# Tuning a nanobody against a bacterial GIY-YIG domain protein

Our target, a bacterial GIY-YIG domain-containing protein: MYYVYILLCANGDYYRGCTIDLKDRFRRHQAGHVPATAHNLPVSLVFYAAFPDKYKAFAFEKYLKSGSGGAFMHKRLV

Our starting nanobody: QVQLVESGGGLVQAGGSLRLSCAASGFTVSTNNMAWYRQAPGKEREWVAAIYGSDGSPKYADSVKGRFTISRDNAKNTVYLQMNSLKPEDTAVYYCYVYYRGRYWGQGTQVTVSA

Here is the predicted structure of the unmutated complex.
């Protein structure tokens, strides 16, 4: 299973990622072991989606990081 | 209604100590991740410490490690920040933070550390 997920950082920024082990990846964010979020703890898991197909997961992550995908995320996912 | 009320700030000499309190209502501190942030004049708000609801474990910014201790009292629904060996650069408004169906900030408490 491939998970595309969205974290809300305390400063109001969203982090978008993809992982095969969401529990472990979220734990690493909380522990401050992910540089992109380490200065804006705590993080909150505010959305995830599970994909059996890795290409669909990667495409969705890439979409969420685009301008149109970011607008969709703000309106519908968070 | 989620509310966060900070208290315990004040004026203190360098090397001194203060204990900040964040009294919470509308949610349970023991099951939610909480943090202290601070903002000095003309600077961005910066993370200081966090306490995790799942196991009560603390995390600290490098600038305060060994000097500050975050803790909680679940019976009083309150989070604390014990600040020891205070320095003038610790001068800031200190804010309590929680995510609980949204981001919430307290109104802050002023800490002033004189040389």
């Amino acid at each position: 299973m491939y998970y595309v997920y969205i974290l809300l950082c305390a400063n109001g920024d969203y982090y978008r990622g993809c992982t095969i082990d969401l529990k472990d990846r979220f734990r690493r964010h909380q522990a401050g072991h992910v540089p992109a979020t380490a200065h804006n703890l705590p993080v909150s898991l505010v959305f995830y989606a599970a994909f059996p197909d890795k290409y669909k997961a990667f495409a969705f992550e890439k979409y969420l990081k685009s301008g149109s995908g970011g607008a969709f995320m703000h309106k519908r996912l968070v | 209604q989620v509310q966060l009320v900070e208290s315990g700030g004040g004026l203190v000499q360098a090397g001194g100590s203060l204990r900040l309190s964040c009294a919470a209502s509308g949610f349970t501190v023991s099951t939610n991740n909480m943090a202290w942030y601070r903002q000095a004049p003309g600077k961005e708000r910066e993370w200081v410490a966090a306490i995790y609801g799942s196991d009560g474990s603390p995390k600290y910014a490098d600038s305060v490690k060994g000097r500050f201790t975050i803790s909680r009292d679940n019976a009083k629904n309150t989070v604390y920040l014990q600040m020891n060996s205070l320095k003038p650069e610790d001068t800031a408004v200190y804010y309590c933070y929680v995510y609980y169906r949204g981001r919430y900030w307290g109104q802050g408490t002023q800490v002033t550390v004189s040389a």

Let's begin with the site. On one side, the target offers Leu8, Ala10, Gly12, Ser44 and Val46, which the nanobody meets chiefly with CDR3. On the other are helix residues Gln30 and Ala31, met by CDR2. Between them, the target's loop residues Leu41 and Pro42 rest against the binder's Asn33, Tyr37, Trp47 and Tyr97.

Every structure and outcome here comes from evaluating computer-built interfaces, not from measurement. Numbering runs sequentially along each chain, with no antibody scheme. Swaps are always in the binder, and each mutant is made from and compared with the incumbent, our best design so far.

## Lys59 to Thr, Tyr100 to Lys

Together, Lys59 to Thr and Tyr100 to Lys likely favor complex formation, and this mutant becomes the incumbent. In CDR2, Lys59 lay against the target's Ala31 and hydrogen-bonded to its backbone. The shorter threonine only grazes target Gln30, Ala31 and Leu41. Position 100, in CDR3, has no lasting contact either way. The contacts don't explain the gain, and we can't credit either swap alone.

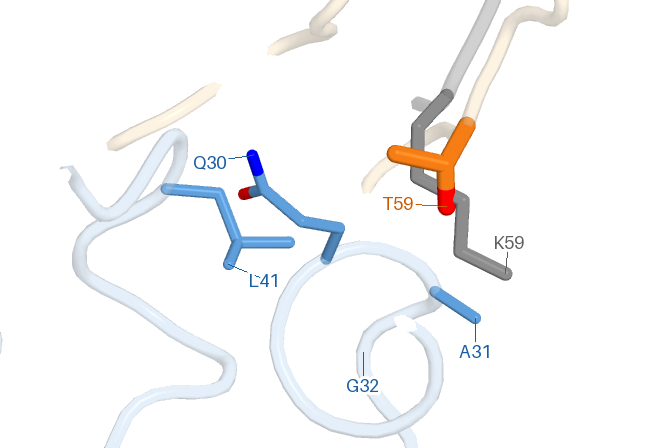
Lys59 to Thr near target Gln30, Ala31, Gly32 and Leu41, with the old side chain gray, the new one orange and target residues blue. Dashes in these pictures mark polar contacts in a single prediction; the text goes by what most predictions agree on, which may be fewer bonds.

## Thr59 to Lys, Tyr99 to Leu, Lys100 to Gln

With Thr59 to Lys, Tyr99 to Leu and Lys100 to Gln, the binder is predicted to bind more weakly. In the incumbent, the Tyr99 ring in CDR3 covers target Leu8, Ser44 and Val46, while positions 59 and 100 touch little or nothing. The mutant has no reliable placement, so we can't read its contacts or single out a cause.

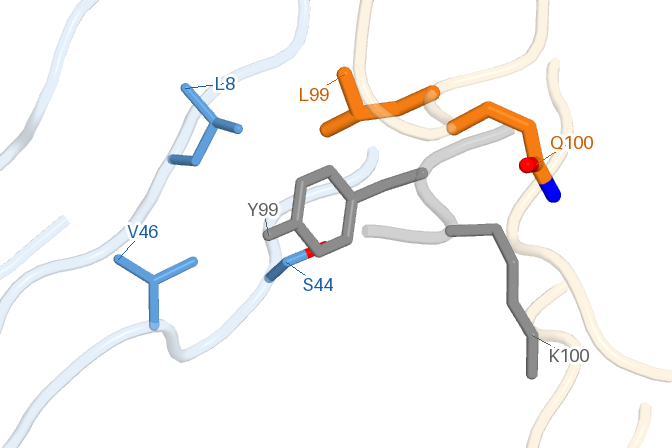
Tyr99 to Leu and Lys100 to Gln, shown with target Leu8, Ser44 and Val46.

## Tyr52 to Leu, Tyr97 to Ile

For Tyr52 to Leu with Tyr97 to Ile, predicted affinity falls far below the incumbent's. Tyr52, in CDR2, leans on target Gln30 and hydrogen-bonds to its backbone. Tyr97, in CDR3, touches target Ala10 and Pro42. Both replacements are hydrophobic but lack a ring and a hydrogen-bonding group. Either loss could matter, and the mutant's position is too uncertain to tell us which.

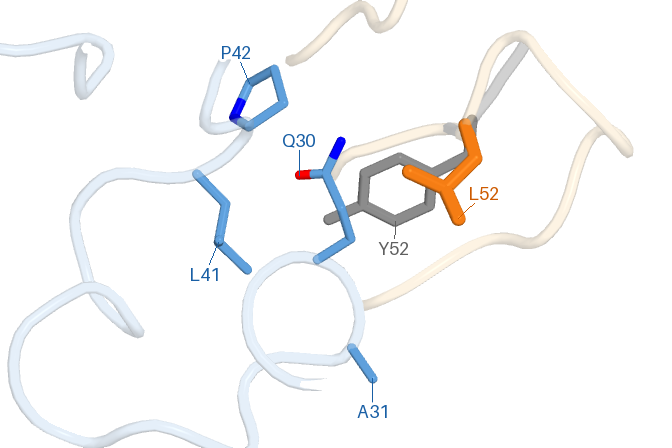
Tyr52 to Leu, laid onto the earlier design's pose, with target Gln30, Ala31, Leu41 and Pro42.

## Tyr97 to His

Tyr97 to His likely promotes complex formation, and we have a new incumbent. The smaller ring only brushes target Ala10, Leu41 and Pro42, but the whole binder shifts. Its Asn33 gains a hydrogen bond to target Ser44, its Trp47 reaches target Ala31, and its Ala50 meets target Pro42. In exchange, binder Tyr37 loses its packing against target Ala10 and Leu41, and Tyr52 loses its bond to the Gln30 backbone. A smaller ring here may let the surrounding surfaces fit together better.

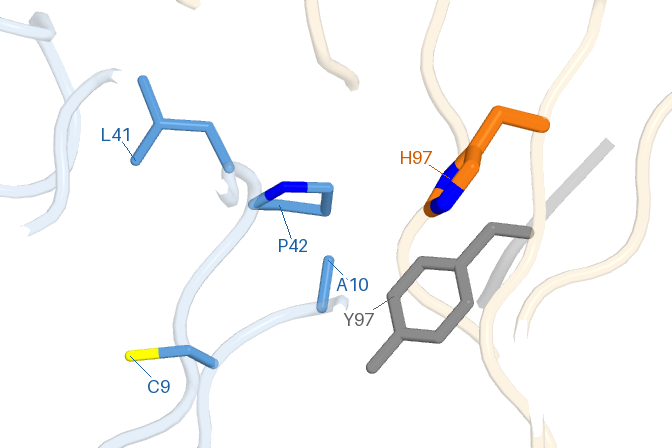
Tyr97 to His beside target Cys9, Ala10, Leu41 and Pro42.

## Arg101 to Lys, Arg103 to Gln

After Arg101 to Lys and Arg103 to Gln, both in CDR3, modelled binding is much weaker. Arg101 has no regular partner. Arg103, however, lies along target Ala10 and Asn11, hydrogen-bonding to the Ala10 backbone and to Asn40. Glutamine is shorter and uncharged, so it may not replace those bonds in this setting, though the mutant yields no trustworthy arrangement to check.

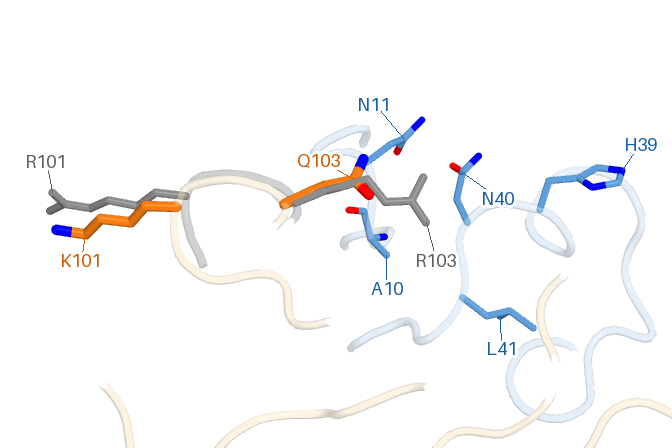
Arg103 to Gln and Arg101 to Lys, overlaid on the earlier pose, with target Ala10, Asn11, His39, Asn40 and Leu41.

## Tyr99 to Leu, Arg101 to Lys, Arg103 to Gln

With Tyr99 to Leu added to Arg101 to Lys and Arg103 to Gln, predicted affinity improves on the incumbent, and we carry all three forward. Tyr99, which by now sits over target Ala10, Asn11 and Gly12, gives way to a leucine against Leu8, Ala10 and Gly12. Gln103 keeps only contact with target Asn11, and Lys101 stays clear. Binder His97 now settles against Ala10 and bonds to its backbone, while Trp47 loses target Ala31 and Thr59 loses a bond to the Gln30 backbone.

Notice that only Leu99 separates this mutant from the previous one, so it makes the difference here. Leucine plausibly suits that small nonpolar patch, but it also appeared in an earlier, unsuccessful mutant, so its value seems to depend on its neighbors.

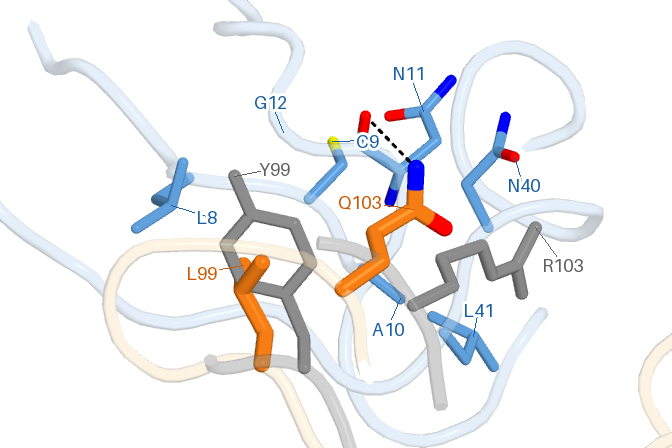
Tyr99 to Leu and Arg103 to Gln among target Leu8, Cys9, Ala10, Asn11, Gly12, Asn40 and Leu41.

## Ser30 to Arg, Thr31 to Asn, Pro58 to Thr

Ser30 to Arg, Thr31 to Asn and Pro58 to Thr likely leave complex formation about unchanged, so the incumbent stays. These CDR1 and CDR2 positions make no lasting contact before or after. Binder Thr59 regains its bond to the target's Gln30 backbone, without a clear benefit.

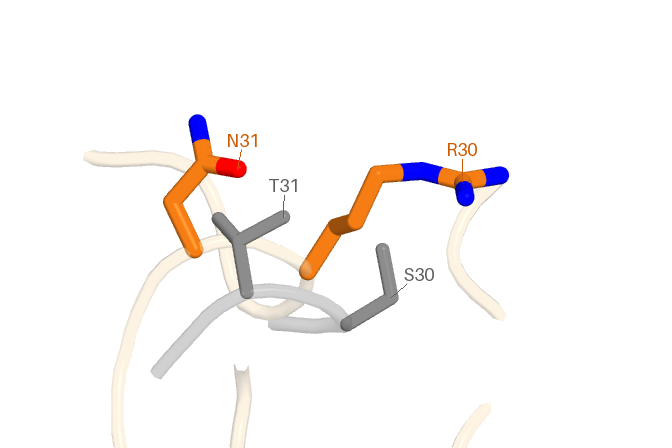
Ser30 to Arg and Thr31 to Asn, with no target residue close enough to draw.

## Asn33 to Asp, Tyr52 to Asn, Leu99 to Ser, Gln103 to Arg

Following Asn33 to Asp, Tyr52 to Asn, Leu99 to Ser and Gln103 to Arg, the binder is expected to bind far more weakly. All four positions touch the target: Asn33 at Pro42 and Ser44, Tyr52 at Gln30 and Pro42, Leu99 around Ala10, and Gln103 at Asn11. No dependable complex emerges. Shrinking Tyr52 and Leu99 to polar side chains probably sacrifices packing, and Asp33 brings a charge beside Pro42, but we can't separate these effects.

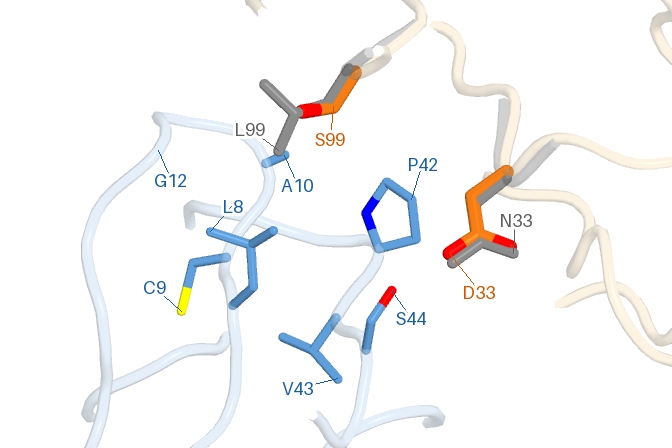
Leu99 to Ser and Asn33 to Asp, placed on the earlier pose, with target Leu8, Ala10, Gly12, Pro42 and Ser44.

## Thr31 to Asn

For Thr31 to Asn alone, computed affinity is about level with the incumbent's, and we don't keep it. Neither side chain engages the target, so exchanging one small polar residue for another here appears to matter little.

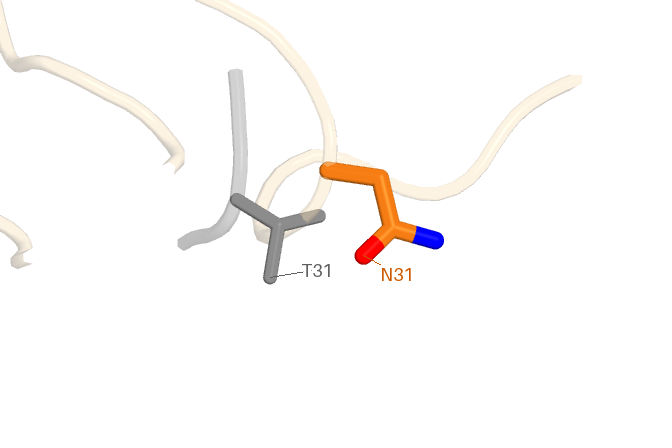
Thr31 to Asn, with no target residue near enough to show.

## Ser30 to Arg, Thr31 to Asn, Gly53 to Ala

Ser30 to Arg, Thr31 to Asn and Gly53 to Ala likely make little difference to complex formation, and the incumbent holds. Neither the added charge in CDR1 nor the added methyl group in CDR2 finds a partner on the target.

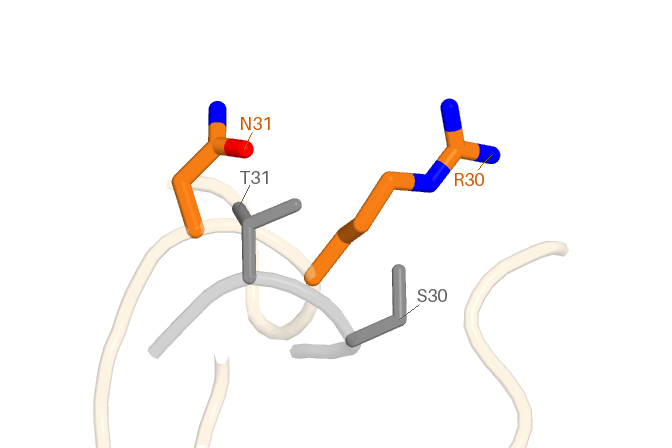
Ser30 to Arg and Thr31 to Asn, with no target residue within drawing range.

## Thr59 to Arg

With Thr59 to Arg, the binder is predicted to hold the target less tightly. Threonine simply rests against target Gln30. Arginine keeps that contact, hydrogen-bonds to the Gln30 backbone and reaches Ala31 as well. So more contact need not mean a better design. Perhaps a long, charged side chain is costly to pin against this helix, but the contacts alone don't explain the decline.

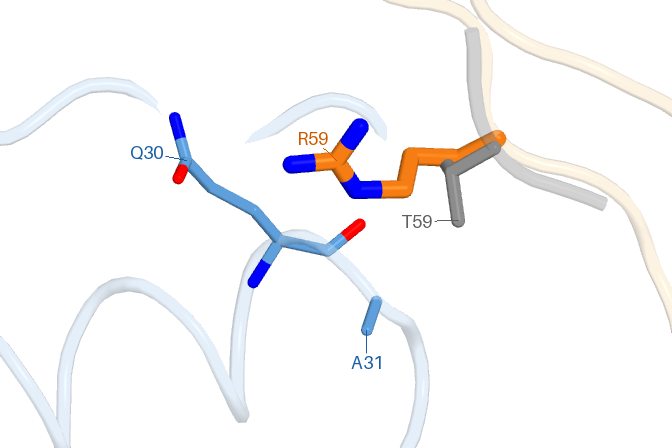
Thr59 to Arg next to target Gln30 and Ala31.

## Ala50 to Ser, Tyr52 to Leu

For Ala50 to Ser with Tyr52 to Leu, modelled affinity drops steeply. Serine maintains the alanine's contact with target Pro42, though it brings a polar group to a nonpolar ring. Leucine only skims target Gln30, Pro42 and Val43, where tyrosine sat firmly against the first two. That lost packing is the more visible change, but the serine may contribute.

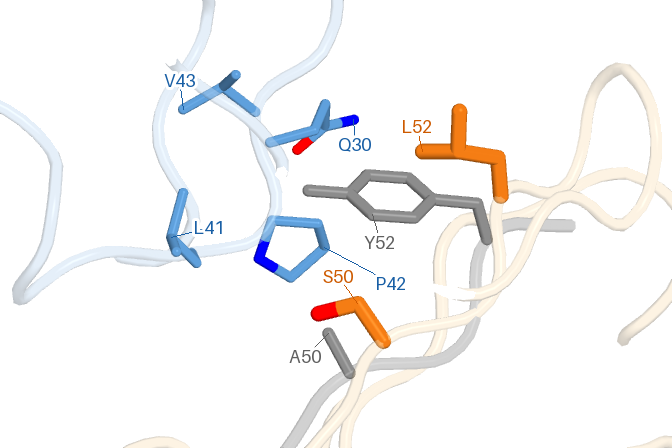
Tyr52 to Leu and Ala50 to Ser around target Gln30, Leu41, Pro42 and Val43.

## Asn33 to Asp, Met34 to Asn, Tyr52 to Ile, Thr59 to Ile

Asn33 to Asp, Met34 to Asn, Tyr52 to Ile and Thr59 to Ile likely disfavor complex formation strongly. The mutant can't be placed with confidence. Its swaps alter the partners of target Gln30, Pro42 and Ser44 all at once. Met34 doesn't engage the target, but this position usually points into a nanobody's core, where asparagine could be disruptive.

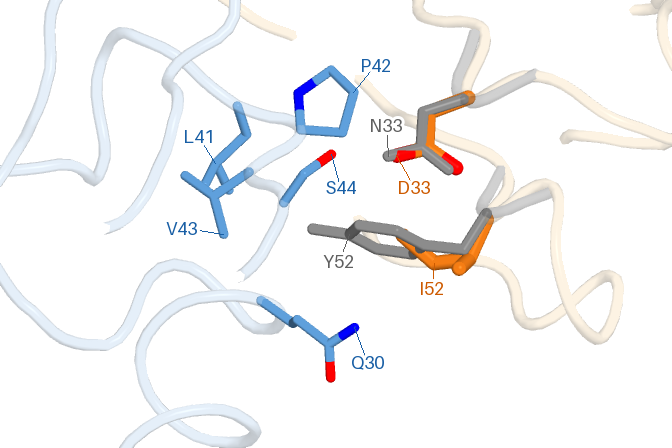
Tyr52 to Ile and Asn33 to Asp, superimposed on the earlier pose, with target Gln30, Leu41, Pro42, Val43 and Ser44.

## Ala35 to Ile, Tyr52 to Thr, Thr59 to Ala, Leu99 to Tyr

After Ala35 to Ile, Tyr52 to Thr, Thr59 to Ala and Leu99 to Tyr, predicted binding is far weaker. Ala35, in CDR1, lightly touches target Leu41 and Pro42, so isoleucine might crowd them. Both side chains against target Gln30 shrink, and a bulky ring returns to the Ala10 patch. With no credible model of the complex, these remain possible causes.

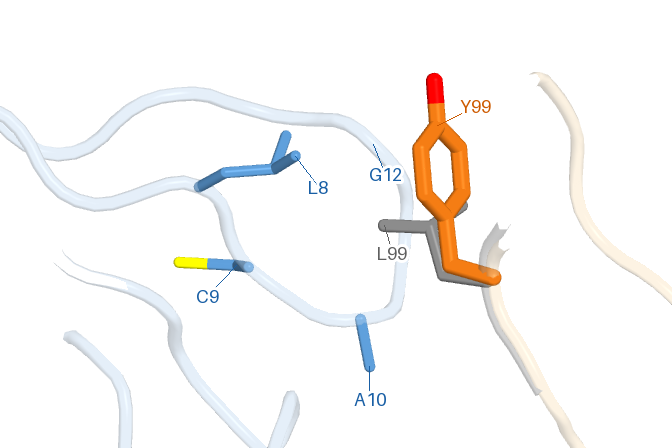
Leu99 to Tyr, set on the earlier pose, with target Leu8, Cys9, Ala10 and Gly12.

## Tyr52 to His, Thr59 to Ile

For Tyr52 to His with Thr59 to Ile, expected affinity declines sharply, and the binder's placement is unresolved. Histidine keeps a ring, but may be too small to span target Gln30 and Pro42 as tyrosine does. Isoleucine removes the threonine hydroxyl beside Gln30. Either could be responsible.

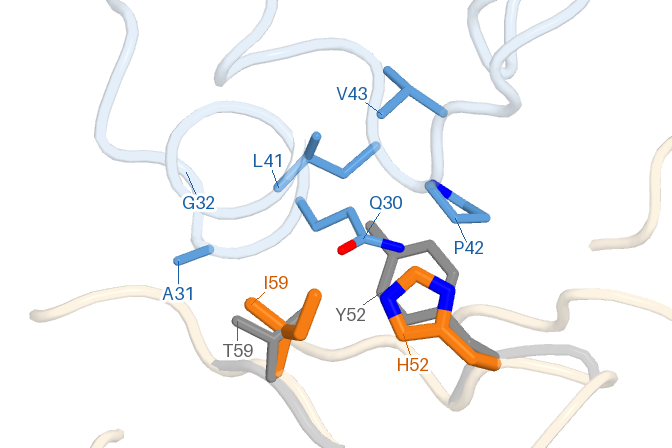
Tyr52 to His and Thr59 to Ile, mapped onto the earlier pose, with target Gln30, Ala31, Leu41 and Pro42.

## Ser30 to Arg, Gly53 to Ala, Thr59 to Lys, His97 to Tyr

Ser30 to Arg, Gly53 to Ala, Thr59 to Lys and His97 to Tyr likely work heavily against complex formation. Yet contacts grow: Lys59 adds target Ala31, Tyr97 keeps the Ala10 backbone bond and adds Pro42, and binder Asn33 bonds to the target's Val43 backbone. These don't account for the drop. Arg30 and Ala53 remain out of contact and were tolerated earlier, so suspicion falls on the larger residues at 59 and 97.

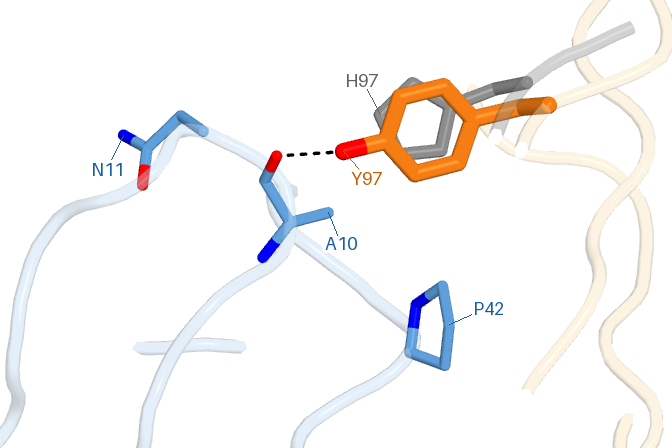
His97 to Tyr beside target Ala10, Asn11 and Pro42.

## Ser30 to Arg, Gly53 to Ala, Ser54 to Pro, Pro58 to Thr

With Ser30 to Arg, Gly53 to Ala, Ser54 to Pro and Pro58 to Thr, the binder is predicted to bind more strongly, and this mutant takes over as incumbent. None of the four engages the target directly. Elsewhere, binder Trp47 recovers target Ala31, and Thr59 bonds to the Gln30 backbone. Alanine and proline restrict backbone motion, so they may help shape CDR2. Pro54 is the only swap we haven't seen in a neutral mutant, but it could need the others.

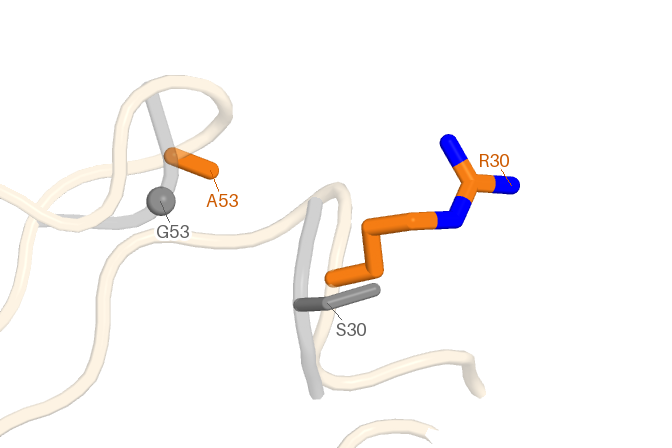
Ser30 to Arg and Gly53 to Ala, with no target residue close enough to appear.

## Tyr52 to Thr, Leu99 to Ile

For Tyr52 to Thr with Leu99 to Ile, computed affinity is far lower, and we get no firm picture of the complex. In this incumbent, Tyr52 bridges target Gln30 and Pro42 and hydrogen-bonds to the Val43 backbone, a reach threonine lacks. Isoleucine branches earlier than leucine and might fit target Leu8, Ala10 and Gly12 differently, but we can't judge it separately.

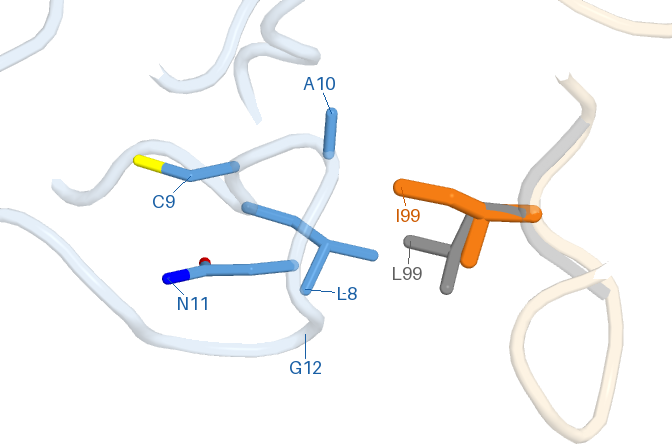
Leu99 to Ile, laid over the earlier pose, with target Leu8, Cys9, Ala10, Asn11 and Gly12.

## Tyr52 to Asn

Tyr52 to Asn likely hinders complex formation severely, and the incumbent stands. This swap alone leaves the binder without a convincing placement. Asparagine can hydrogen-bond, but it is short and has no ring. We can infer that tyrosine's broad face against target Gln30 and Pro42, with its reach to Val43, is hard to replace.

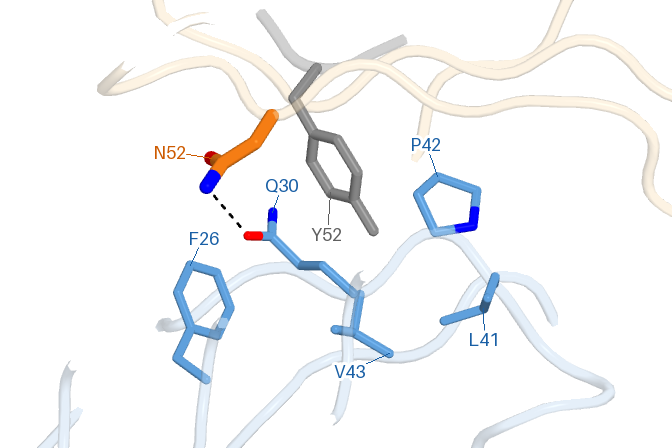
Tyr52 to Asn near target Phe26, Gln30, Leu41, Pro42 and Val43.

## Where we end up

Our best design overall: QVQLVESGGGLVQAGGSLRLSCAASGFTVRTNNMAWYRQAPGKEREWVAAIYAPDGSTTYADSVKGRFTISRDNAKNTVYLQMNSLKPEDTAVYYCHVLKKGQYWGQGTQVTVSA

It carries Arg30, Ala53, Pro54, Thr58, Thr59, His97, Leu99, Lys100, Lys101 and Gln103. It is predicted to bind far better than the starting nanobody, with moderate confidence in the modelled interface.

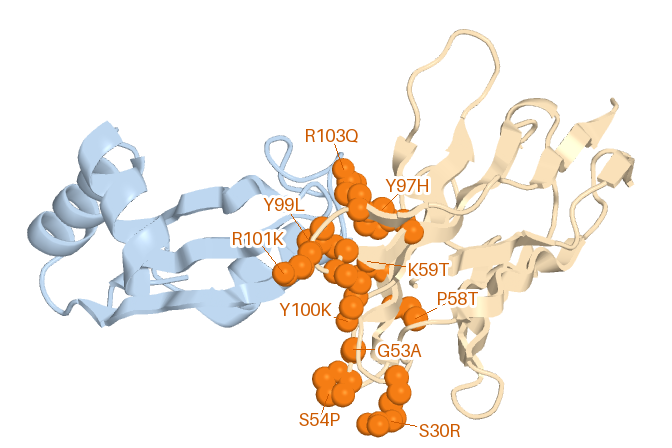
The whole final complex, with the target pale blue, the binder pale orange and side chains that differ from the start as orange spheres.

## What this target wants from a binder

Around the target's Pro42, the predictions favor tyrosine at binder position 52. Every mutant that replaces it fares far worse, though only asparagine is tried alone. Small neighbors complete that region: Ala50 against Pro42, and Asn33 hydrogen-bonded to target Ser44. The framework helps too, with Trp47 against target Ala31 and Leu41, Tyr37 bonded to the Leu41 backbone, and Asp62 bonded to target His33.

Around the target's Ala10, they favor a compact polar ring, His97, bonded to the backbone, and a nonpolar Leu99 over Leu8, Ala10 and Gly12. Gln103 lies along Ala10 and Asn11, but succeeds only in company with Leu99. At the target's Gln30, they favor the short, polar Thr59, perhaps supported by a more constrained CDR2.

The predictions argue against shrinking Tyr52, restoring tyrosine at 97, or putting a long, basic side chain at 59, even when the larger residue makes more contacts.